Client: The target is eukaryotic translation initiation factor 3 subunit B from Saccharomyces cerevisiae.

Target sequence: GPLGSDQYIVVNGAPVIPSAKVPVLKKALTSLFSKAGKVVNMEFPIDEATGKTKGFLFVECGSMNDAKKIIKSFHGKRLDLKHRLFLYTMKDVERYNSDD

Starting antibody Fv, numbered sequentially along each chain: VH: QVQLQQSGPGLVKPSGTLSLTCAVSGASVSGIAGWSWVRQSPGRGLEWIGGIAASGEINYSPSLKSRVTMSVDQPKNQFSLHLTSVTAADTAVYYCARDSMGEEYWGQGTLVTVSS VL: DIQLTQSPSSLSVSVGDRVTITCRASQAIGNELAWYQQKPGKAPKLLLYAASTLASGVPSRFSGSGSGTDFTLTISSLQPEDFATYYCQHYGDLVFFGGGTKVEIK

The two are predicted to dock like this:
Amino acid sequence: GPLGSDQYIVVNGAPVIPSAKVPVLKKALTSLFSKAGKVVNMEFPIDEATGKTKGFLFVECGSMNDAKKIIKSFHGKRLDLKHRLFLYTMKDVERYNSDD
Amino acid sequence: QVQLQQSGPGLVKPSGTLSLTCAVSGASVSGIAGWSWVRQSPGRGLEWIGGIAASGEINYSPSLKSRVTMSVDQPKNQFSLHLTSVTAADTAVYYCARDSMGEEYWGQGTLVTVSS
Amino acid sequence: DIQLTQSPSSLSVSVGDRVTITCRASQAIGNELAWYQQKPGKAPKLLLYAASTLASGVPSRFSGSGSGTDFTLTISSLQPEDFATYYCQHYGDLVFFGGGTKVEIK
Repeated sequence: GPLGSDQYIVVNGAPVIPSAKVPVLKKALTSLFSKAGKVVNMEFPIDEATGKTKGFLFVECGSMNDAKKIIKSFHGKRLDLKHRLFLYTMKDVERYNSDD
Repeated sequence: QVQLQQSGPGLVKPSGTLSLTCAVSGASVSGIAGWSWVRQSPGRGLEWIGGIAASGEINYSPSLKSRVTMSVDQPKNQFSLHLTSVTAADTAVYYCARDSMGEEYWGQGTLVTVSS
Repeated sequence: DIQLTQSPSSLSVSVGDRVTITCRASQAIGNELAWYQQKPGKAPKLLLYAASTLASGVPSRFSGSGSGTDFTLTISSLQPEDFATYYCQHYGDLVFFGGGTKVEIK
């Protein structure tokens, strides 16, 4: 596809935070994920009605191998006592949503 | 490096209020982390009192929630515990803790004695 | 509320021994279980979370297993610095600790 979905990660289980705190969360997650693979970009969907994130984000990785390494290293990682991160490739998400 | 320094009185009268503060260095209390208070009776196990999640959501132990409040003071980079109507059963070592990204840091502990 | 029951309450062991500690939850908790080590006069230290994931900097001789209600902490070859009390913990919206297992020198 046009986005090369194998190199994109969906991260679920992130805390819902005000949009103003996104740079803080982005820096923290970039630092964490970069220990395992190259991170190119992160996008945090915002709920316009509340002004807060939606609890998930998209990560563009340097390659499919970078994405796989990041997922292997951080899937299930505990952010704090209440929040756990679940990482999936965009390809995996598209397959789950497709009922062939 | 993150460090948690506890302060507050070690002696509280029955029916009074236990008040403790956890001063944070090496990280911001407004950063992406969970914050907790935990206590331990001498010779006994650990009991979670409550926590502030990275989202800002606060939860308290059901057994204590009628008597406990926790708060954050961003200008001072501190978070605090208040426990009202104390009895001898509240005598314990109290710890603050920070949990972020699989790393945990704990305060040094404060023995609080409730004495008539 | 969730009750965590640890077994045994204490162990008397030697350096080099394989140590196994169990934790049983009063209801299913998935894999939301952590293990802590505590030495006298010190704060607890996180060893494992998600039942089997080692915390940063924790030696690989520590391992965890289980899901649902029955969980195990194993120390494959006990070292002198491993004499301590060990606690299991369930975490989530609320947090509960087990009663502890004291691991002592024989």

Consultant: All structures and binding effects here are computed predictions, with no experimental measurements behind them.

Client: What happens with tyrosine in place of VH Ser30 and aspartate in place of VH Met101?

Consultant: Predicted affinity decreases sharply. Ser30 in CDR-H1 makes a backbone hydrogen bond to target Lys21, while Met101 in CDR-H3 rests against target Leu29 and Leu79. A charge probably suits those leucines poorly, but the variant has no reliable pose to confirm this.

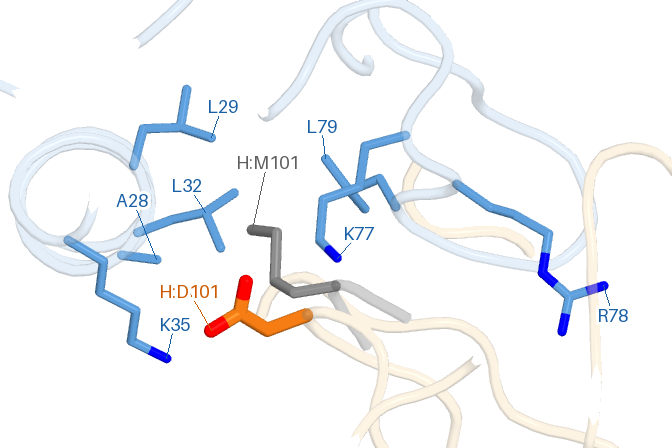
Aspartate in place of VH Met101 near target Leu29 and Leu79, with the old side chain gray, the new one orange and target residues blue. The close-ups each come from a single predicted structure, whose polar contacts are dashed; some don't hold up in repeat predictions, and the text doesn't count them.

Client: And histidine in place of VH Gly34, with tyrosine in place of VH Met101?

Consultant: There is a large decrease in predicted affinity, and the new contacts are uncertain. Gly34 in CDR-H1 only grazes target Asp80, and may lack room for a ring. Tyrosine may also fit the target's leucines less well than flexible methionine.

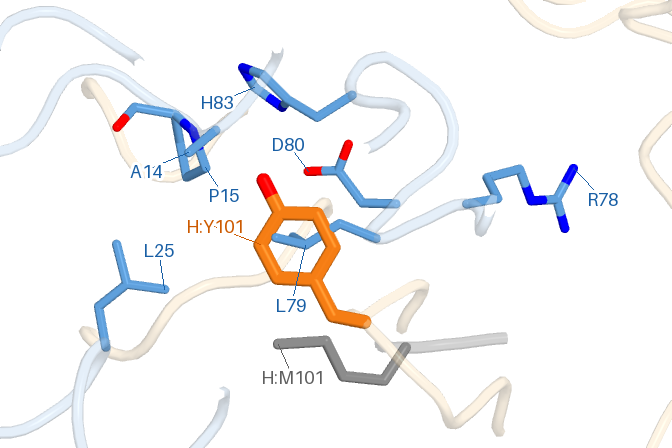
Tyrosine in place of VH Met101, with target Leu25, Arg78 and Leu79.

Client: What about asparagine in place of VH Gly31 and leucine in place of VH Gly34?

Consultant: Predicted affinity decreases steeply, with no dependable pose. Gly31 just brushes target Lys21 and Val24, and Gly34 is similarly peripheral, so contacts explain little. CDR-H1 may need glycine's small size or backbone freedom.

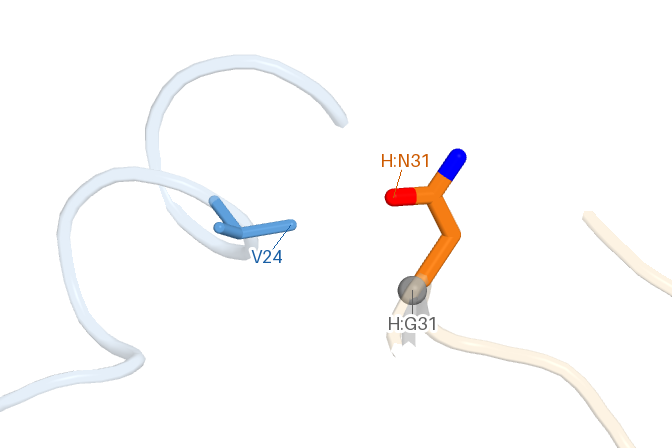
Asparagine in place of VH Gly31, with target Val24.

Client: How does histidine in place of VH Ala54 fare alongside glutamate in place of VH Asn59?

Consultant: This CDR-H2 pair greatly decreases predicted affinity. Ala54 lies against target Pro15 and makes a backbone hydrogen bond to target Asp80, while Asn59 hardly reaches target Lys82. Histidine could crowd that close approach, though the variant's placement is unresolved.

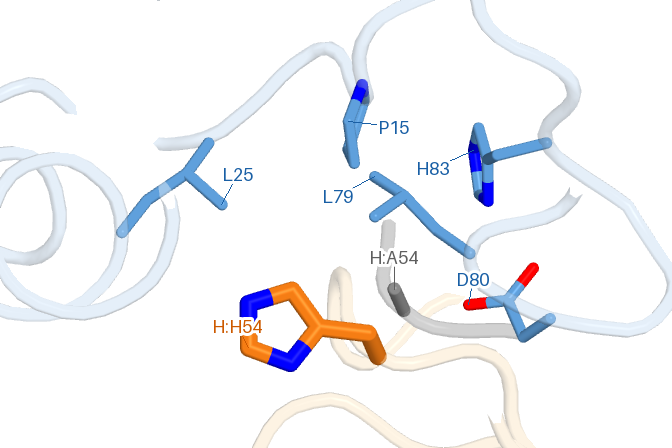
Histidine in place of VH Ala54, with target Pro15, Leu79 and Asp80.

Client: What of tyrosine in place of both VH Ile32 and VL Asn31?

Consultant: Predicted affinity decreases markedly, and no clear binding mode emerges. Ile32 in CDR-H1 nestles against target Val24, Leu25 and Leu79, and Asn31 in CDR-L1 hydrogen-bonds to target Arg84. The bulky rings may disturb either contact.

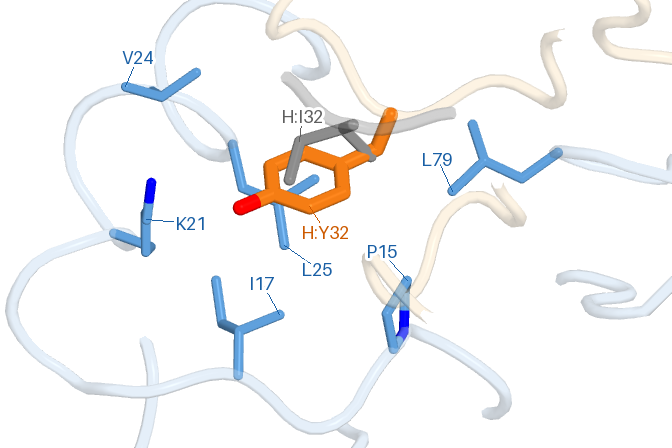
Tyrosine in place of VH Ile32, with target Val24, Leu25 and Leu79.

Client: Suppose we have phenylalanine in place of VH Met101 and arginine in place of VL Tyr49?

Consultant: Predicted affinity decreases heavily, leaving the pose in doubt. Framework residue Tyr49 hydrogen-bonds to target Lys77 and leans on target Arg78, so arginine there could be repelled. Phenylalanine keeps VH position 101 hydrophobic but changes its shape, and the two effects cannot be separated.

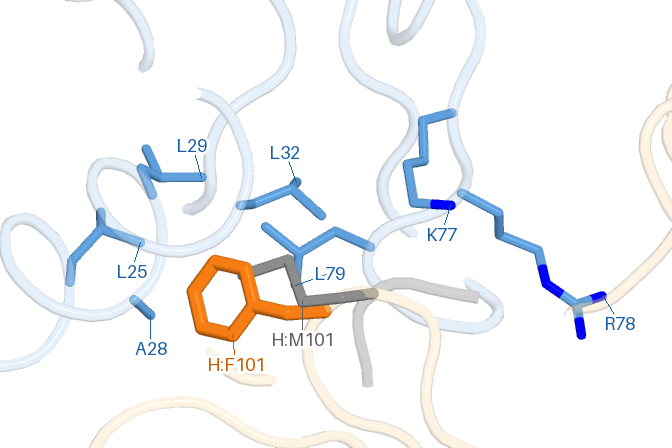
Phenylalanine in place of VH Met101, with target Leu29, Leu32 and Leu79.

Client: And serine in place of VH Asn59, with tyrosine in place of VL Asp93?

Consultant: The decrease in predicted affinity is large. Asn59 makes little contact, but Asp93 in CDR-L3 forms a salt bridge with target Lys82 that neutral tyrosine cannot reproduce. That is a plausible cause, although the new geometry is unreliable.

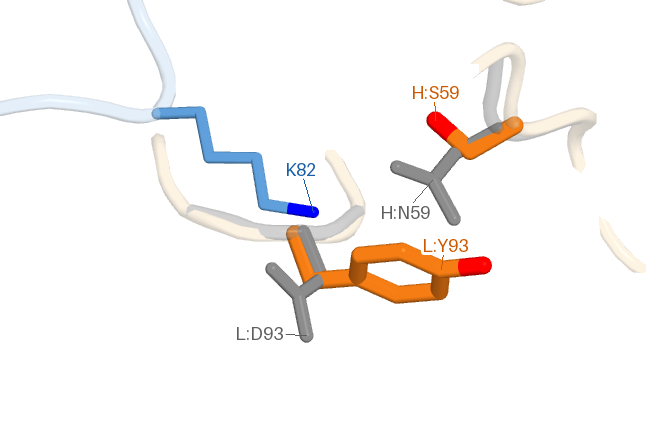
Tyrosine in place of VL Asp93 and serine in place of VH Asn59, with target Lys82.

Client: What comes of threonine in place of VH Ser30 and methionine in place of VH Asp99?

Consultant: Predicted affinity decreases sharply, without a trustworthy pose. Asp99 in CDR-H3 forms a salt bridge with target Arg78 and touches target Asp80. Losing that charge seems more disruptive than adding a methyl group to Ser30, but neither swap appears alone.

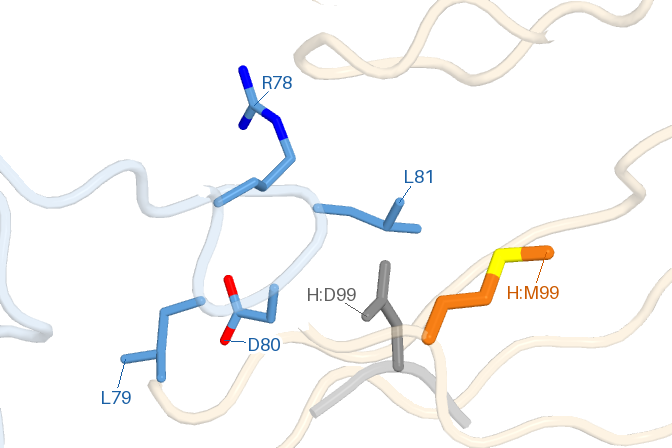
Methionine in place of VH Asp99, with target Arg78 and Asp80.

Client: How about arginine in place of VH Ile32 and valine in place of VH Ala53?

Consultant: Predicted affinity decreases greatly, and the complex is poorly defined. Arginine brings a charge to the hydrophobic patch under Ile32, while valine adds bulk where Ala53 in CDR-H2 meets target Lys82. Either could interfere, and the starting design remains the best so far.

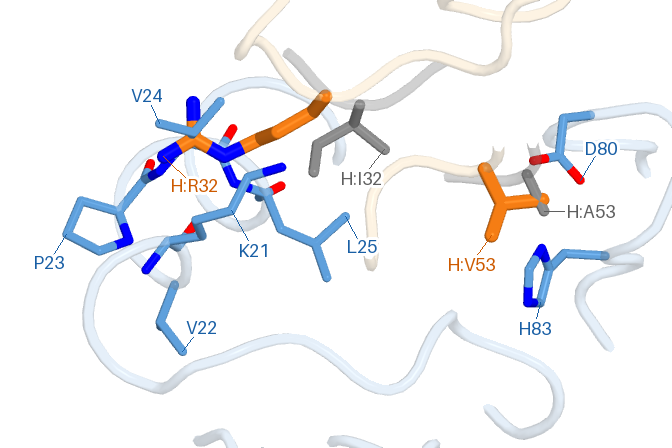
Arginine in place of VH Ile32 and valine in place of VH Ala53, with target Val24, Leu25 and Asp80.

Client: What happens with asparagine in place of VH Gly102 and phenylalanine in place of VL Gln89?

Consultant: Predicted affinity increases, and both swaps carry forward in the best design so far. Gly102 in CDR-H3 shares a backbone hydrogen bond with target Arg78; asparagine still bonds to that backbone and also rests against target Lys77. Gln89 in CDR-L3 only skims target Arg78 and Leu81, whereas phenylalanine settles against Leu81, a suitably hydrophobic partner.

The pose also shifts. VH Ala54 gains packing against target Leu79 and Asp80, and VH Asp99 against target Arg78. VH Ser30 loses its bond to target Lys21, and VH Ile32 leaves target Val24 and Leu25. A closer fit to the target's loop may outweigh these losses, though neither swap can take sole credit.

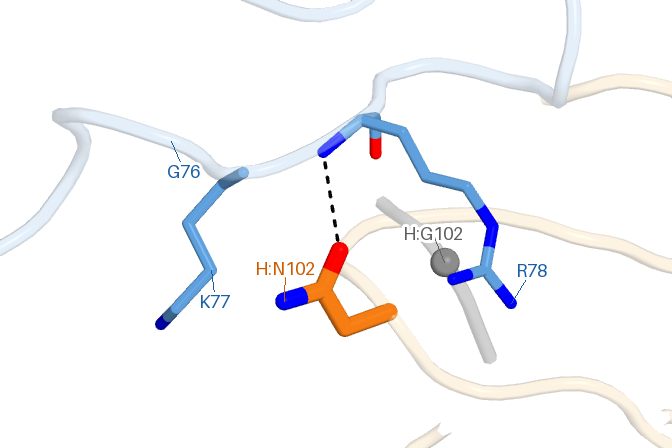
Asparagine in place of VH Gly102, with target Gly76, Lys77 and Arg78.

Client: From that design, what about tyrosine in place of VH Ala54 and glutamate in place of VL Tyr91?

Consultant: Predicted affinity decreases steeply, and the binder has no settled position. Ala54 now sits against target Leu79 and Asp80, where tyrosine may not fit. Tyr91 in CDR-L3 covers target Leu81, an unlikely partner for charged glutamate.

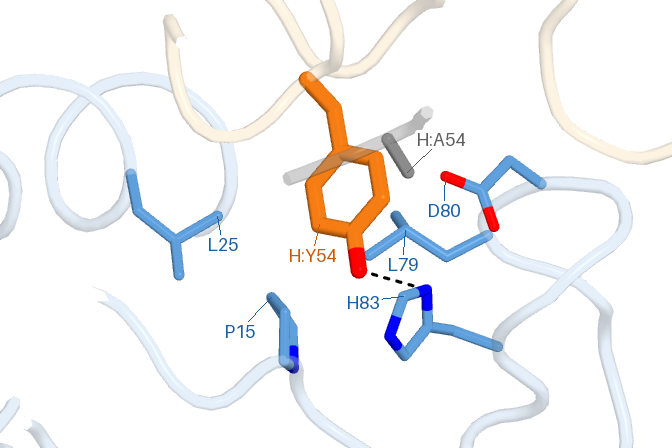
Tyrosine in place of VH Ala54, with target Pro15, Leu79 and Asp80.

Client: And lysine in place of VH Ser100, with tryptophan in place of VL Thr53?

Consultant: A large decrease in predicted affinity follows. Ser100 in CDR-H3 lightly touches target Arg78 and Leu79, so lysine could bring like charges together. Thr53 in CDR-L2 hydrogen-bonds to target Arg84, a link tryptophan may break. With the pose uncertain, both reasons are tentative.

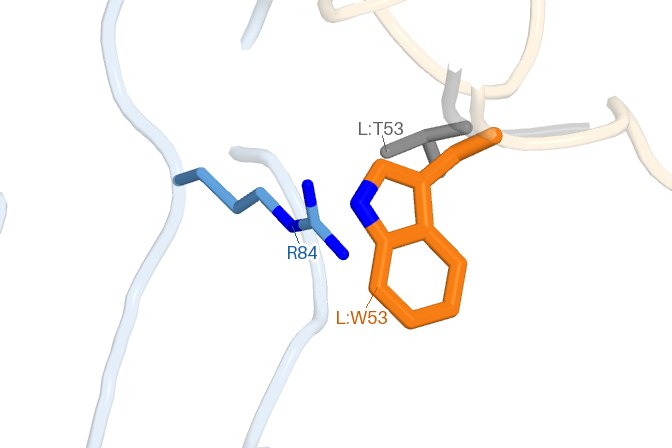
Tryptophan in place of VL Thr53, with target Arg84.

Client: What of threonine in place of VH Ser100 and methionine in place of VL Phe89?

Consultant: This pair increases predicted affinity, and both swaps join VH Asn102 in the best design so far. Threonine hydrogen-bonds to the backbone of target Leu79, which serine scarcely reaches; its branching may help orient the hydroxyl. Methionine retains only a glancing contact with target Leu81, so phenylalanine's packing appears dispensable. The new bond could explain the gain, but no variant isolates it.

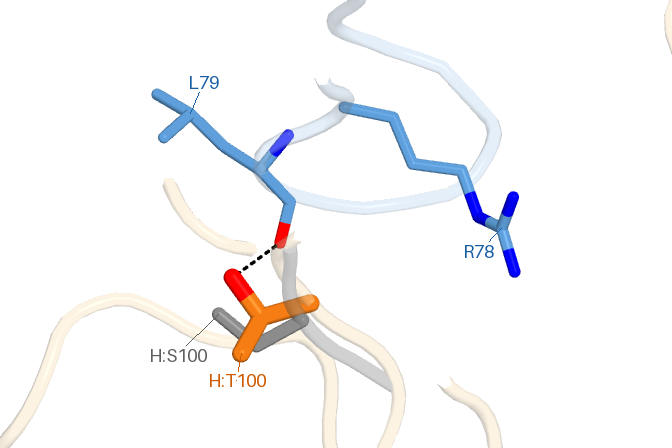
Threonine in place of VH Ser100, with target Arg78 and Leu79.

Client: How does phenylalanine in place of VL Tyr91 fare with aspartate in place of VL Gly92?

Consultant: Predicted affinity decreases markedly, with no convincing pose. In CDR-L3, Tyr91 now lies against target Leu81 and Lys82, and Gly92 just brushes that lysine. These contacts don't explain the result, since the ring remains and aspartate could attract lysine. The binder's loop may depend on the glycine or on tyrosine's hydroxyl.

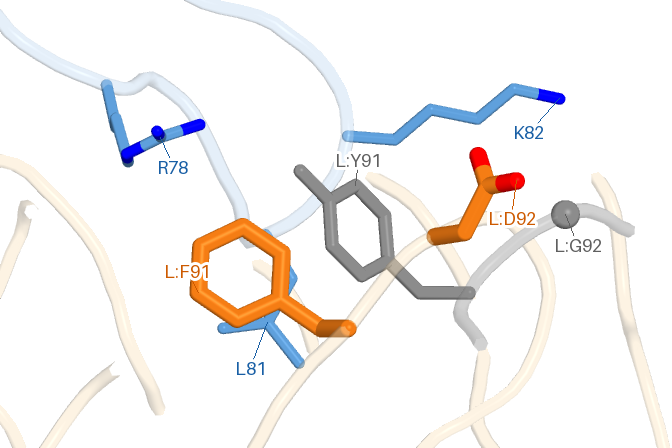
Phenylalanine in place of VL Tyr91 and aspartate in place of VL Gly92, with target Arg78, Leu81 and Lys82.

Client: And arginine in place of VH Ala54, with glutamate in place of VL Gly92?

Consultant: Predicted affinity decreases greatly, and the new contacts cannot be assigned. Like histidine and tyrosine, arginine may be too large for alanine's spot beside target Asp80. Glutamate, like aspartate, takes away glycine's flexibility near target Lys82. Neither swap is kept.

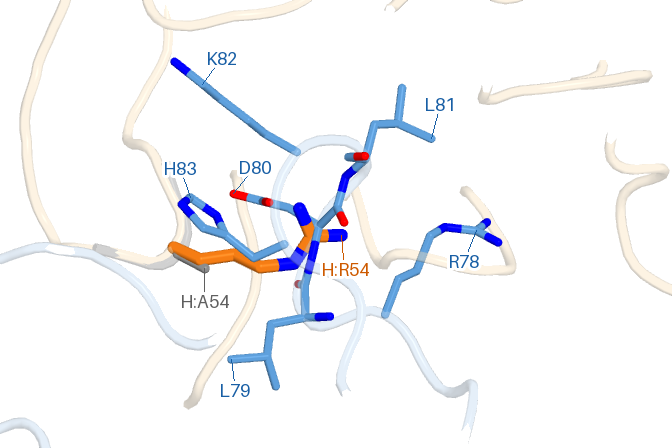
Arginine in place of VH Ala54, with target Leu79, Asp80 and Lys82.

Client: Which design is best overall?

Consultant: The one with VH Thr100, VH Asn102 and VL Met89, whose predicted affinity increases greatly over the start.

Its sequence: VH: QVQLQQSGPGLVKPSGTLSLTCAVSGASVSGIAGWSWVRQSPGRGLEWIGGIAASGEINYSPSLKSRVTMSVDQPKNQFSLHLTSVTAADTAVYYCARDTMNEEYWGQGTLVTVSS VL: DIQLTQSPSSLSVSVGDRVTITCRASQAIGNELAWYQQKPGKAPKLLLYAASTLASGVPSRFSGSGSGTDFTLTISSLQPEDFATYYCMHYGDLVFFGGGTKVEIK

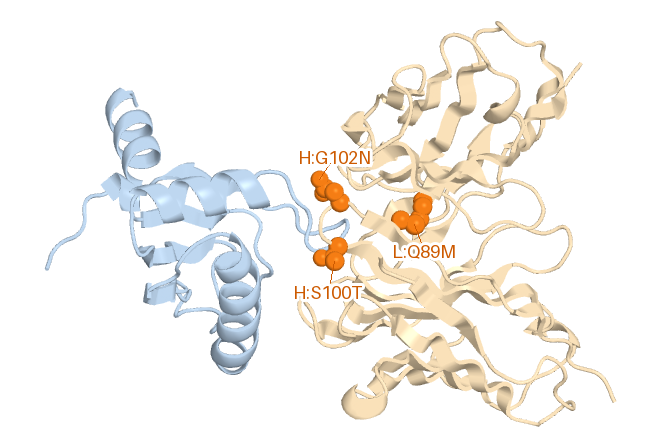
The final complex, with the target pale blue, the binder pale orange and side chains that differ from the start as orange spheres.

Client: What does this target want from a binder?

Consultant: The predictions favor a close grip on the target's loop from Lys77 to Arg84. Acidic side chains at VH 99 and VL 93 pair with target Arg78 and Lys82, respectively. Compact polar residues supply hydrogen bonds: VH Thr100 and Asn102 to the loop's backbone, and VL Thr53 to target Arg84.

They also favor aliphatic side chains at VH Ile32 and Met101, which together cover target Leu29, Leu32, Phe74 and Leu79, and tyrosines at VL 49 and 91 around target Leu81.

Because all swaps come in pairs, the warnings are inferences. The predictions favor keeping VH Ala54 small, retaining glycine at VH 34 and VL 92, preserving both salt bridges, and avoiding charges or aromatic rings at VH 32 and 101.